# Changing a minibinder against phosphoribosylglycinamide formyltransferase

The target is phosphoribosylglycinamide formyltransferase from Varibaculum.

Target sequence: MPAISVFCSGAGTNLQALIDAGCDIRQVICNRECQAVKRAERAGIPTLITSTVCPNDVDPQVELIVLAGYLKILPPQFVATFAGRIINTHPALLPRYGGKGMFGLHVHQAVLDAKEKESGCSVHLVTDQVDGGRVLAQRKVPVLPDDTPKSLQERVISQEHQLLVEIVKNWDKYCPKEKRKY

Starting binder sequence: NREELEAELRELLKALRLFIRWWDQLEEEAAAEGKPPSEDDEDDFEAEFEFNLDQIADVAEKLEEIEEEEAQ

Predicted structure:
């Protein structure tokens, strides 16, 4: 398992899933005071709250950066410094329902508005294109006739937790072999 | 490009209106049950709302830059 830094903006339920699974979490970085900070502190994990990250904020021992409900666009220099070592989870079956404006309940509303029969979650590499990096894995869920954005979100997020844990624990299987030069 | 930024702004404003509607529904459901929304739901809503506003501000700033260039 890699040493990871987890980036969060809100509740931190993906962070909690990584904690519960025994992942090697060296630090949690948030762009605001939030429940994810409290979850990290309760687990004894070092935290940093900053509105804008720079490469020096990342512990040198960290091998993988995990964006888990992180609602801030990373600076281009940050992305370039850690190319191939940043992953994000997104609550849709990318490439559909990605990009600017597609976050949180908006994703699930868009899926429902389109009358989709399936939804899910994706874990992908982060590049300078929002949600445009290579998809590493996905999990599908059914869309039910009476779903609201909230009920669909709840069904998606349980699979999102499991998928994220699987990828982090098996990072050597998912890691881009050509991207290790940095 | 002005047209792409204007389309992006329209989607962000649509998203903002949906946020307000969803929060109102959540508060109504919570009131019907006699309890407040969960701290996790409040925190995720605040993070998403702030992100929506930040993106609106960013697009608006870029549109102002285009207007300033066109006025030269």
């Amino acid at each position: 398992m890699p040493a990871i830094s987890v980036f969060c903006s809100g509740a931190g339920t993906n962070l909690q899933a990584l904690i519960d699974a025994g992942c090697d979490i060296r630090q949690v970085i948030c762009n605001r005071e939030c429940q994810a900070v409290k979850r990290a502190e309760r687990a004894g994990i070092p935290t940093l709250i900053t509105s804008t990250v720079c490469p020096n904020d990342v512990d040198p021992q960290v091998e993988l950066i995990v964006l888990a409900g992180y609602l801030k666009i990373l600076p281009p220099q940050f992305v370039a410094t850690f190319a191939g070592r940043i992953i994000n989870t997104h609550p849709a079956l990318l490439p559909r329902y990605g990009g600017k404006g597609m976050f949180g309940l908006h994703v699930h509303q868009a899926v429902l508005d389109a009358k989709e029969k399936e939804s899910g979650c994706s874990v992908h590499l982060v590049t300078d294109q929002v949600d445009g990096g290579r998809v590493l894995a996905q999990r599908k869920v059914p869309v039910l006739p009476d779903d609201t954005p909230k009920s669909l979100q709840e069904r998606v997020i349980s699979q999102e937790h499991q998928l994220l844990v699987e990828i982090v624990k098996n990072w050597d299987k998912y890691c881009p072999k050509e991207k290790r030069k940095y | 490009n002005r047209e792409e930024l204007e389309a992006e702004l329209r989607e962000l404003l649509k998203a903002l209106r949906l946020f307000i509607r969803w929060w109102d529904q959540l508060e109504e459901e919570a009131a019907a049950e006699g309890k407040p929304p969960s701290e996790d739901d409040e925190d995720d809503f605040e993070a998403e709302f702030e992100f929506n506003l930040d993106q609106i501000a960013d697009v608006a700033e870029k549109l102002e830059e285009i207007e300033e260039e066109e006025a030269q």

All structures and binding effects described here are computed, and none has been measured.

## Design 1: A47I, E48D, F51Y

On the binder's second helix, Ala47 rests against the target's Ser9 and Arg32, Glu48 against Leu71, Phe103 and Gly104, and Phe51 against Leu71, Ile73 and Phe103. What happens with A47I, E48D and F51Y together?

The design is far less likely to bind, by the model, so the starting sequence remains the current lead. No reliable bound structure emerges. Branched isoleucine may crowd a space suited to alanine, but any of the changes could contribute.

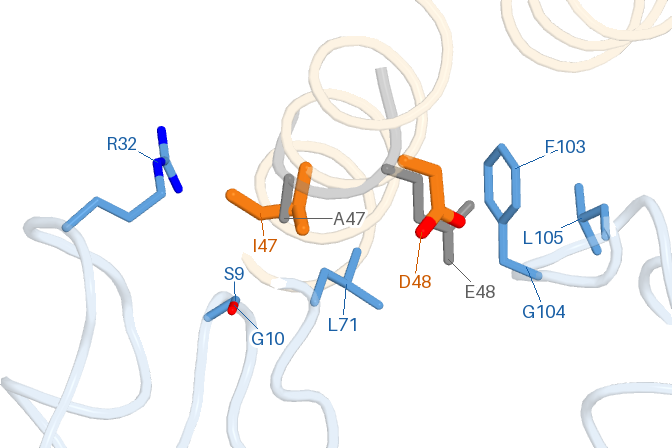
A47I and E48D near the target's Ser9, Arg32, Leu71 and Phe103, with old side chains in gray, new ones in orange and target residues in blue. Each close-up shows one of several predicted models, with close polar atoms joined by dashes; the description keeps to bonds found in a majority of the models.

## Design 2: D43S

The binder's Asp43 forms a salt bridge with the target's Arg32, hydrogen bonds to the Gln35 backbone and touches Gly10 and Cys34. How does D43S, which removes the charge, fare?

This change is computed to be favorable and joins the current lead. Ser43 gives up the salt bridge but hydrogen bonds to the backbones of both Gly10 and Gln35. A small hydroxyl side chain probably fits this backbone-lined spot better, and the binder still has Glu46 and Glu50 to pair with Arg32.

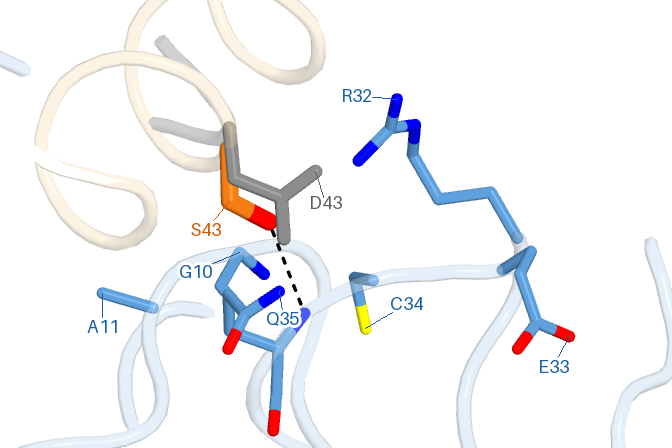
D43S beside the target's Gly10, Arg32, Cys34 and Gln35.

## Design 3: W22F

Trp22, on the binder's first helix, lies against the target's Leu105, His106, Gln109 and Pro149. What does the smaller ring of W22F do?

Predicted binding is essentially unchanged, and the current lead keeps tryptophan. Phe22 misses His106 but retains the other partners, while the binder's Ala15 and Leu18 pick up contacts with that histidine. The patch apparently does not require tryptophan's full bulk.

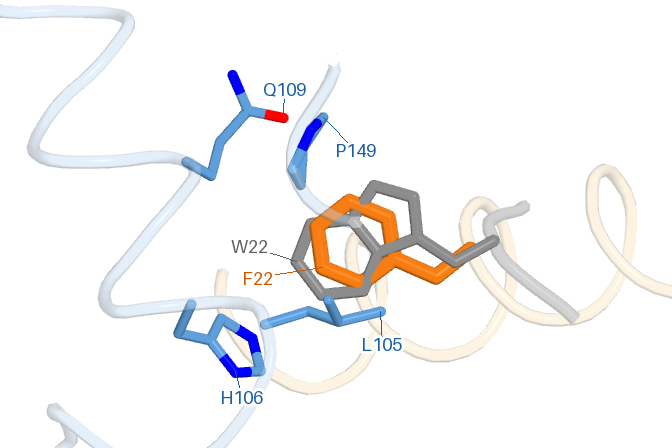
W22F among the target's Leu105, His106, Gln109 and Pro149.

## Design 4: F51H

In the current lead, Phe51 sits on the target's Leu71 and Phe103. What follows when F51H puts a more polar ring there?

The change is computed to be neutral and is not carried forward. His51 meets the same residues, suggesting that a flat ring can serve here without being strongly hydrophobic.

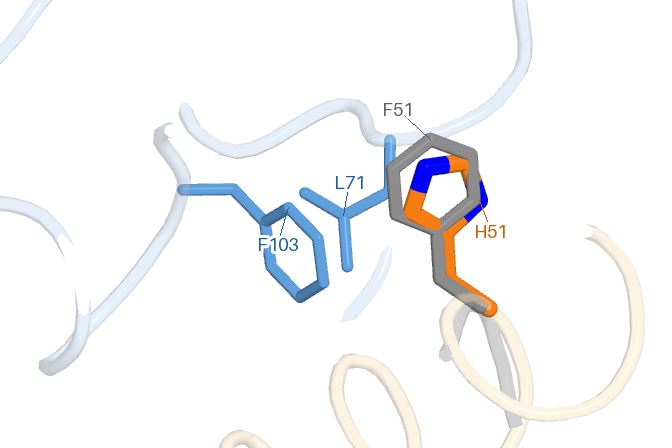
F51H next to the target's Leu71 and Phe103.

## Design 5: S43M, Q55M

The binder's Ser43 hydrogen bonds to the target backbone at Gly10 and Gln35, while Gln55 only grazes Gly101 and Phe103. What comes of placing methionine at both, with S43M and Q55M?

The result is expected to be a much weaker binder, and the current lead stands. Met43 touches Gly10, Ala11, Cys34 and Gln35, and Met55 reaches Phe103, but serine's hydrogen bonds vanish. The binder's Trp22 also leaves Pro149, and its Glu39 leaves Gln35. Bulk at 43 plausibly displaces the helix, although Q55M may share the responsibility.

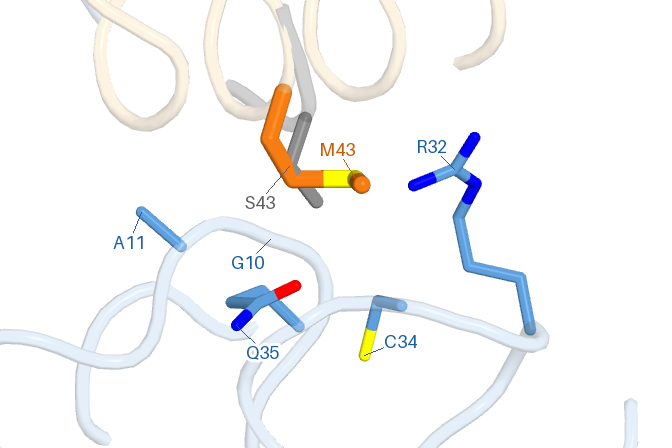
S43M with the target's Gly10, Ala11, Cys34 and Gln35.

## Design 6: E39R, D40E, D44A

Early in the binder's second helix, Glu39 touches the target's Gln35, Asp40 touches Ala11 and pairs with Arg39, and Asp44 hydrogen bonds to the Ala11 backbone. How do E39R, D40E and D44A affect binding?

Together they are computed to be unfavorable and are dropped. The new arginine still meets Gln35 and Glu40 keeps the salt bridge, but Glu40 leaves Ala11 and Ala44 cannot make the side-chain hydrogen bond. A looser hold on the Ala11 loop may explain the loss, despite new contacts with the target's Lys72 and Gly101 elsewhere.

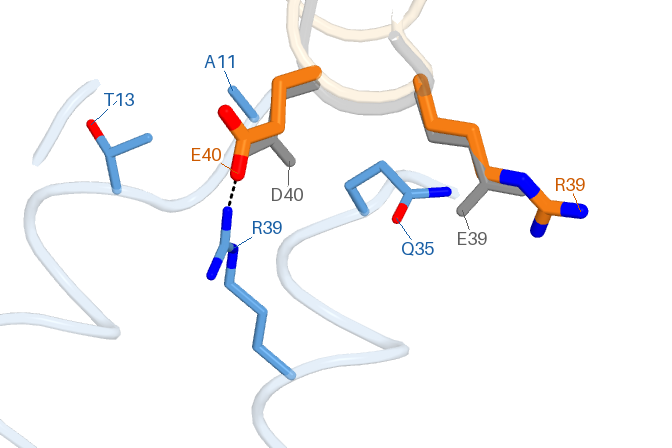
D40E and E39R near the target's Ala11, Gln35 and Arg39.

## Design 7: E39P

The binder's Glu39 leans on the target's Gln35. What is the effect of a rigid proline, through E39P?

By the model, binding is about as likely as before, so glutamate stays. Pro39 also touches Gln35. Proline is often tolerated near the start of a helix, and the negative charge here seems dispensable.

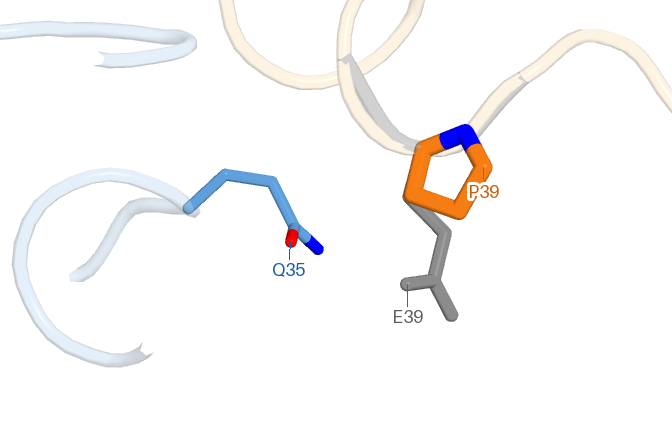
E39P beside the target's Gln35.

## Design 8: E39A, E48P, F51I

With Glu39 against the target's Gln35, and Glu48 and Phe51 both against Leu71 and Phe103, how does the binder respond to E39A, E48P and F51I?

This combination is computed to be strongly unfavorable, leaving the current lead in place. Each new residue keeps its partners, yet the binder's Ser43 loses its hydrogen bond to Gly10, Trp22 loses Pro149 and Asn52 loses Phe103. A mid-helix proline at 48 could distort the helix and cause such distant effects, though losing the ring at 51 may also matter.

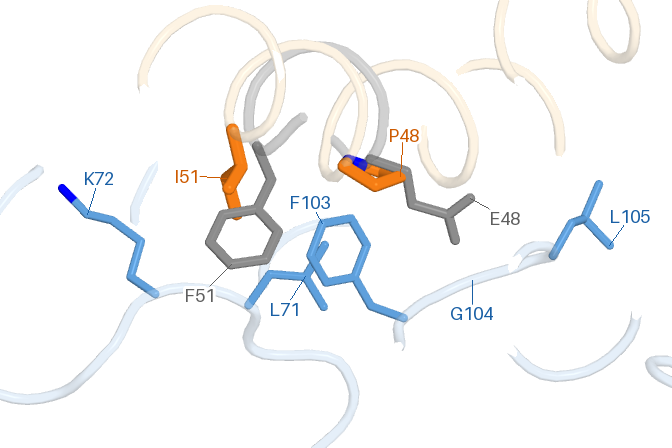
E48P and F51I facing the target's Leu71 and Phe103.

## Design 9: W22L, A47S

The binder's Trp22 covers the target patch around Leu105, and Ala47 sits against Ser9 and Arg32. Where do W22L and A47S take the design?

It is expected to bind about as well as the current lead and is not adopted. Leu22 keeps all of tryptophan's partners, the binder's Trp23 and Leu26 reach Leu105 and Lys150 respectively, and Ser47 adds a hydrogen bond to the Ser9 backbone. Unless the effects cancel, an aliphatic side chain suffices at 22 and serine fits at 47.

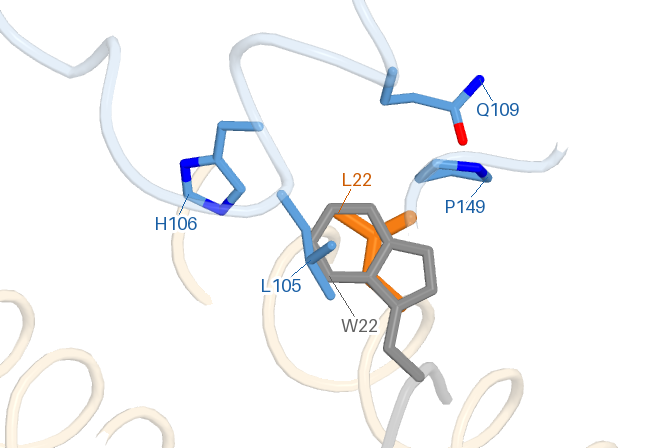
W22L among the target's Leu105, His106, Gln109 and Pro149.

## Design 10: W22K

What if W22K puts a charge where the binder's Trp22 meets the target's Leu105, His106, Gln109 and Pro149?

The model makes this design less likely to bind, and tryptophan stays. Lys22 hydrogen bonds to Gln109 but abandons the rest of the patch. Since phenylalanine and leucine are tolerated, nonpolar coverage is probably what this position supplies.

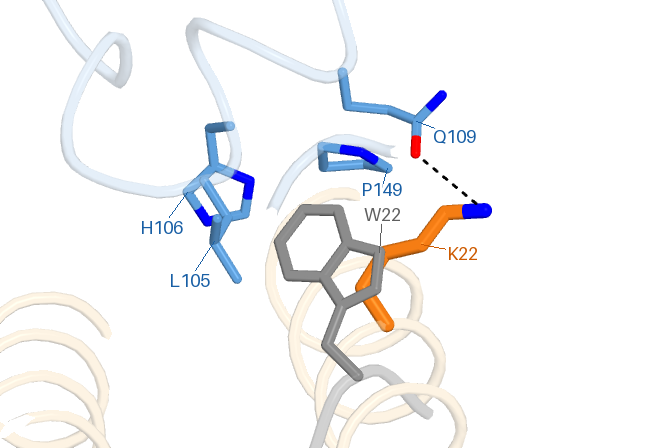
W22K with the target's Leu105, His106, Gln109 and Pro149.

## Design 11: E48D

The binder's Glu48 lies along the target's Leu71 and Phe103. What does shortening it with E48D do when nothing else changes?

The computed effect is negligible, and the current lead is unchanged. Asp48 keeps Phe103 and loses Leu71, apparently at little cost. This points toward A47I, F51Y or the combination as the trouble in design 1.

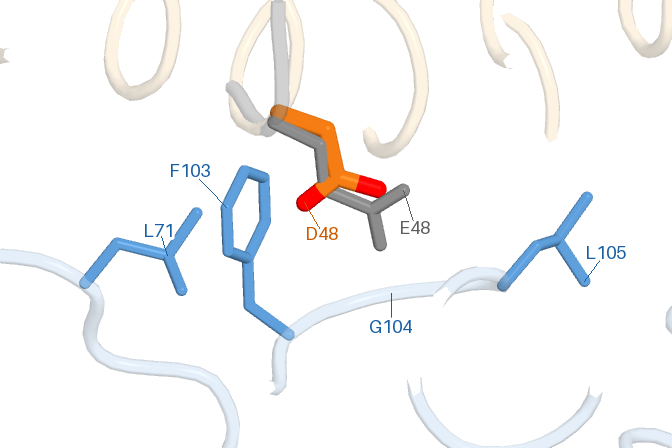
E48D near the target's Leu71 and Phe103.

## Design 12: L18M, F19T, N52T

The binder's Leu18 skims the target's His106, Phe19 presses on Phe103 and His106, and Asn52 touches Phe103. What is the combined effect of L18M, F19T and N52T?

The design is expected to be a stronger binder and becomes the current lead. Thr19 trades ring packing for a hydrogen bond to His106. Met18 only brushes His106 and Gln109, Thr52 hardly reaches Phe103, and the binder's Glu48 slips off Leu71. The hydrogen bond is a plausible source of the gain, but none of these changes is tested alone.

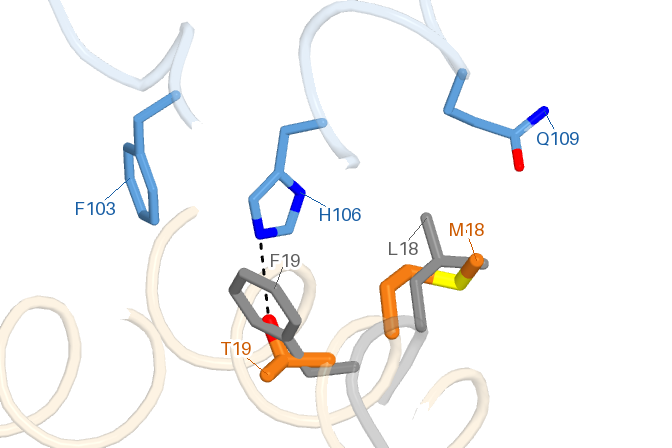
F19T and L18M near the target's Phe103, His106 and Gln109.

## Design 13: D40E, E46L, A47Q

The binder's Asp40 touches the target's Ala11 and pairs with Arg39, Glu46 pairs with Arg32, and Ala47 lies against Ser9 and Arg32. How do D40E, E46L and A47Q fare?

Binding becomes much less likely, by the model, and all are discarded. The binder cannot be placed with confidence, so there are no new contacts to interpret. Leucine cannot form the Arg32 salt bridge, and glutamine, like isoleucine earlier, may be too large for position 47.

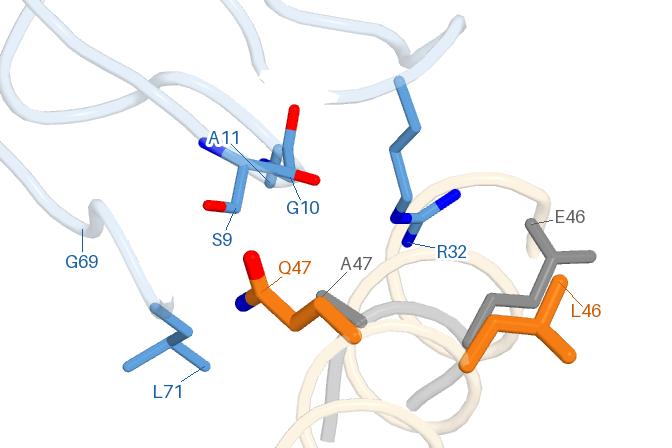
A47Q and E46L near the target's Ser9, Gly10 and Arg32.

## Design 14: A15T, W22F

In the current lead, Ala15 makes only faint contact with the target's His106, and Trp22 rests on Leu105, His106 and Gln109. What do A15T and W22F do together?

The pair is computed to be favorable, and both enter the current lead. Thr15 settles against Phe103 and His106, Phe22 keeps tryptophan's partners, and the binder's Glu48 regains Leu71. Threonine may fill space opened by F19T. The neutral result for W22F alone hints that A15T matters, but that comparison had different neighboring residues.

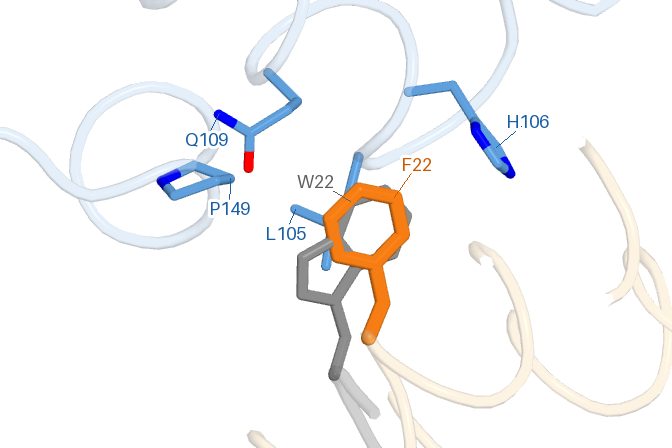
W22F against the target's Leu105, His106 and Gln109.

## Design 15: E8N, F22G, A47S

The binder's Glu8 forms a salt bridge with the target's Lys100, Phe22 covers Leu105, His106 and Gln109, and Ala47 meets Ser9 and Arg32. What follows from E8N, F22G and A47S?

A weaker binder is expected, so the current lead holds. Asn8 replaces the salt bridge with a hydrogen bond, and Ser47 keeps alanine's contacts. Gly22 scarcely reaches Leu105, although the binder's Leu26 now touches it. Stripping the nonpolar side chain from 22 probably hurts, as glycine's poor helix propensity and the lost charge pair also may.

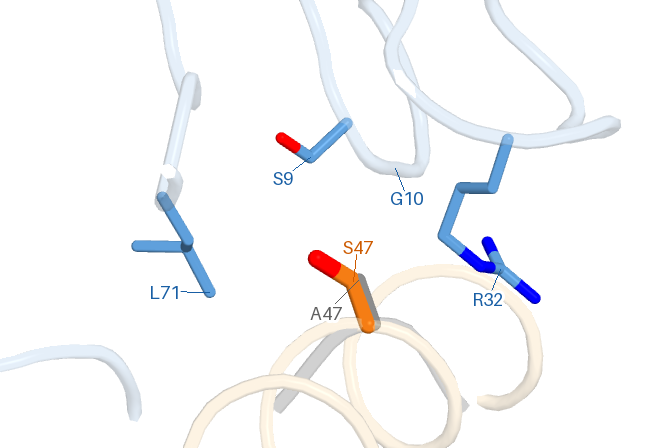
A47S beside the target's Ser9 and Arg32.

## Design 16: E39D, D41I

The binder's Glu39 touches the target's Gln35, and Asp41 forms a salt bridge with Lys150. How much difference do E39D and D41I make?

The pair is computed to be roughly neutral and is not kept. Asp39 still meets Gln35, whereas Ile41 is almost out of reach of Lys150. That salt bridge seems to contribute little, perhaps because water competes for both charges.

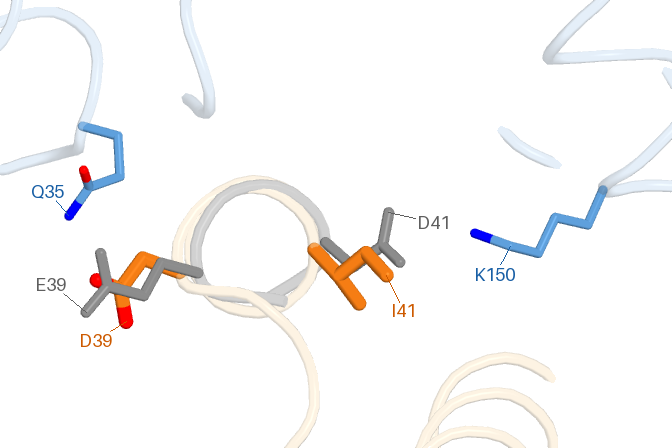
E39D and D41I with the target's Gln35 and Lys150.

## Design 17: T15F, D44W, E46W

The binder's Thr15 contacts the target's Phe103 and His106, Asp44 hydrogen bonds to the Ala11 backbone, and Glu46 pairs with Arg32. What happens when T15F, D44W and E46W install aromatic rings at these sites?

This design is expected to be a far weaker binder and does not replace the current lead. Phe15 keeps only His106, Trp44 meets Leu105 instead of Ala11, and Trp46 makes just glancing contact with Arg32. The binder's Glu39, Ser43 and Glu48 lose contacts too. The rings likely disturb the fit while removing polar anchors, though their separate effects are unknown.

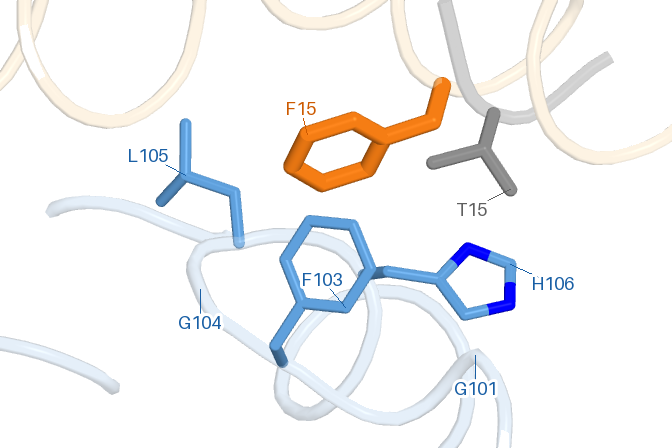
T15F near the target's Phe103 and His106.

## What this target wants from a binder

The best design overall is design 14, which carries A15T, L18M, F19T, W22F, D43S and N52T. It is expected to be a much stronger binder than the starting sequence, and its interface is modelled with confidence.

Final binder sequence: NREELEAELRELLKTLRMTIRFWDQLEEEAAAEGKPPSEDDESDFEAEFEFTLDQIADVAEKLEEIEEEEAQ

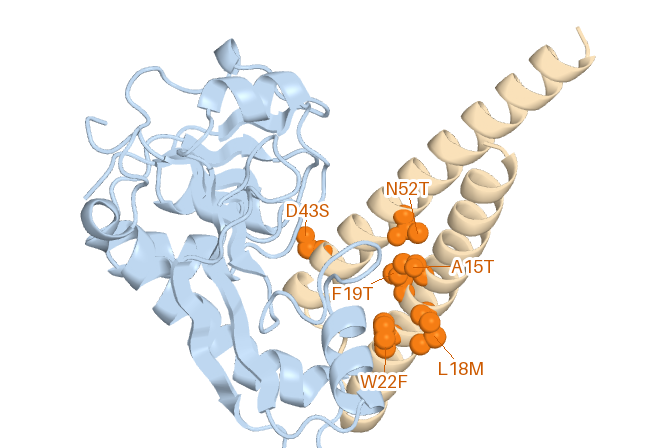
The final complex, with the target in pale blue, the binder in pale orange and the side chains that differ from the start as orange spheres.

On the binder's second helix, the predictions favor small residues against the target's Ser9 to Ala11 loop. Serine at 43, which hydrogen bonds to the backbone, is the best-supported choice, with alanine or serine at 47 and aspartate at 40 and 44. Acidic residues at 46 and 50 pair with the target's Arg32, and a phenylalanine or histidine ring at 51 covers Leu71 and Phe103. Position 48 accepts either acid, while 39 and 41 appear permissive.

On the first helix, they favor threonine at 15 and 19, facing the target's Phe103 and His106 region, though both arrive with other changes. Position 22 calls for a sizable nonpolar side chain over Leu105, and Glu8 supplies a charge partner for the target's Lys100.

The predictions disfavor lysine at 22. On the less direct evidence of combined changes, they also argue against glycine at 22, bulky residues at 15, 43, 44 and 47, proline at 48, and giving up the polar contacts at 44 and 46.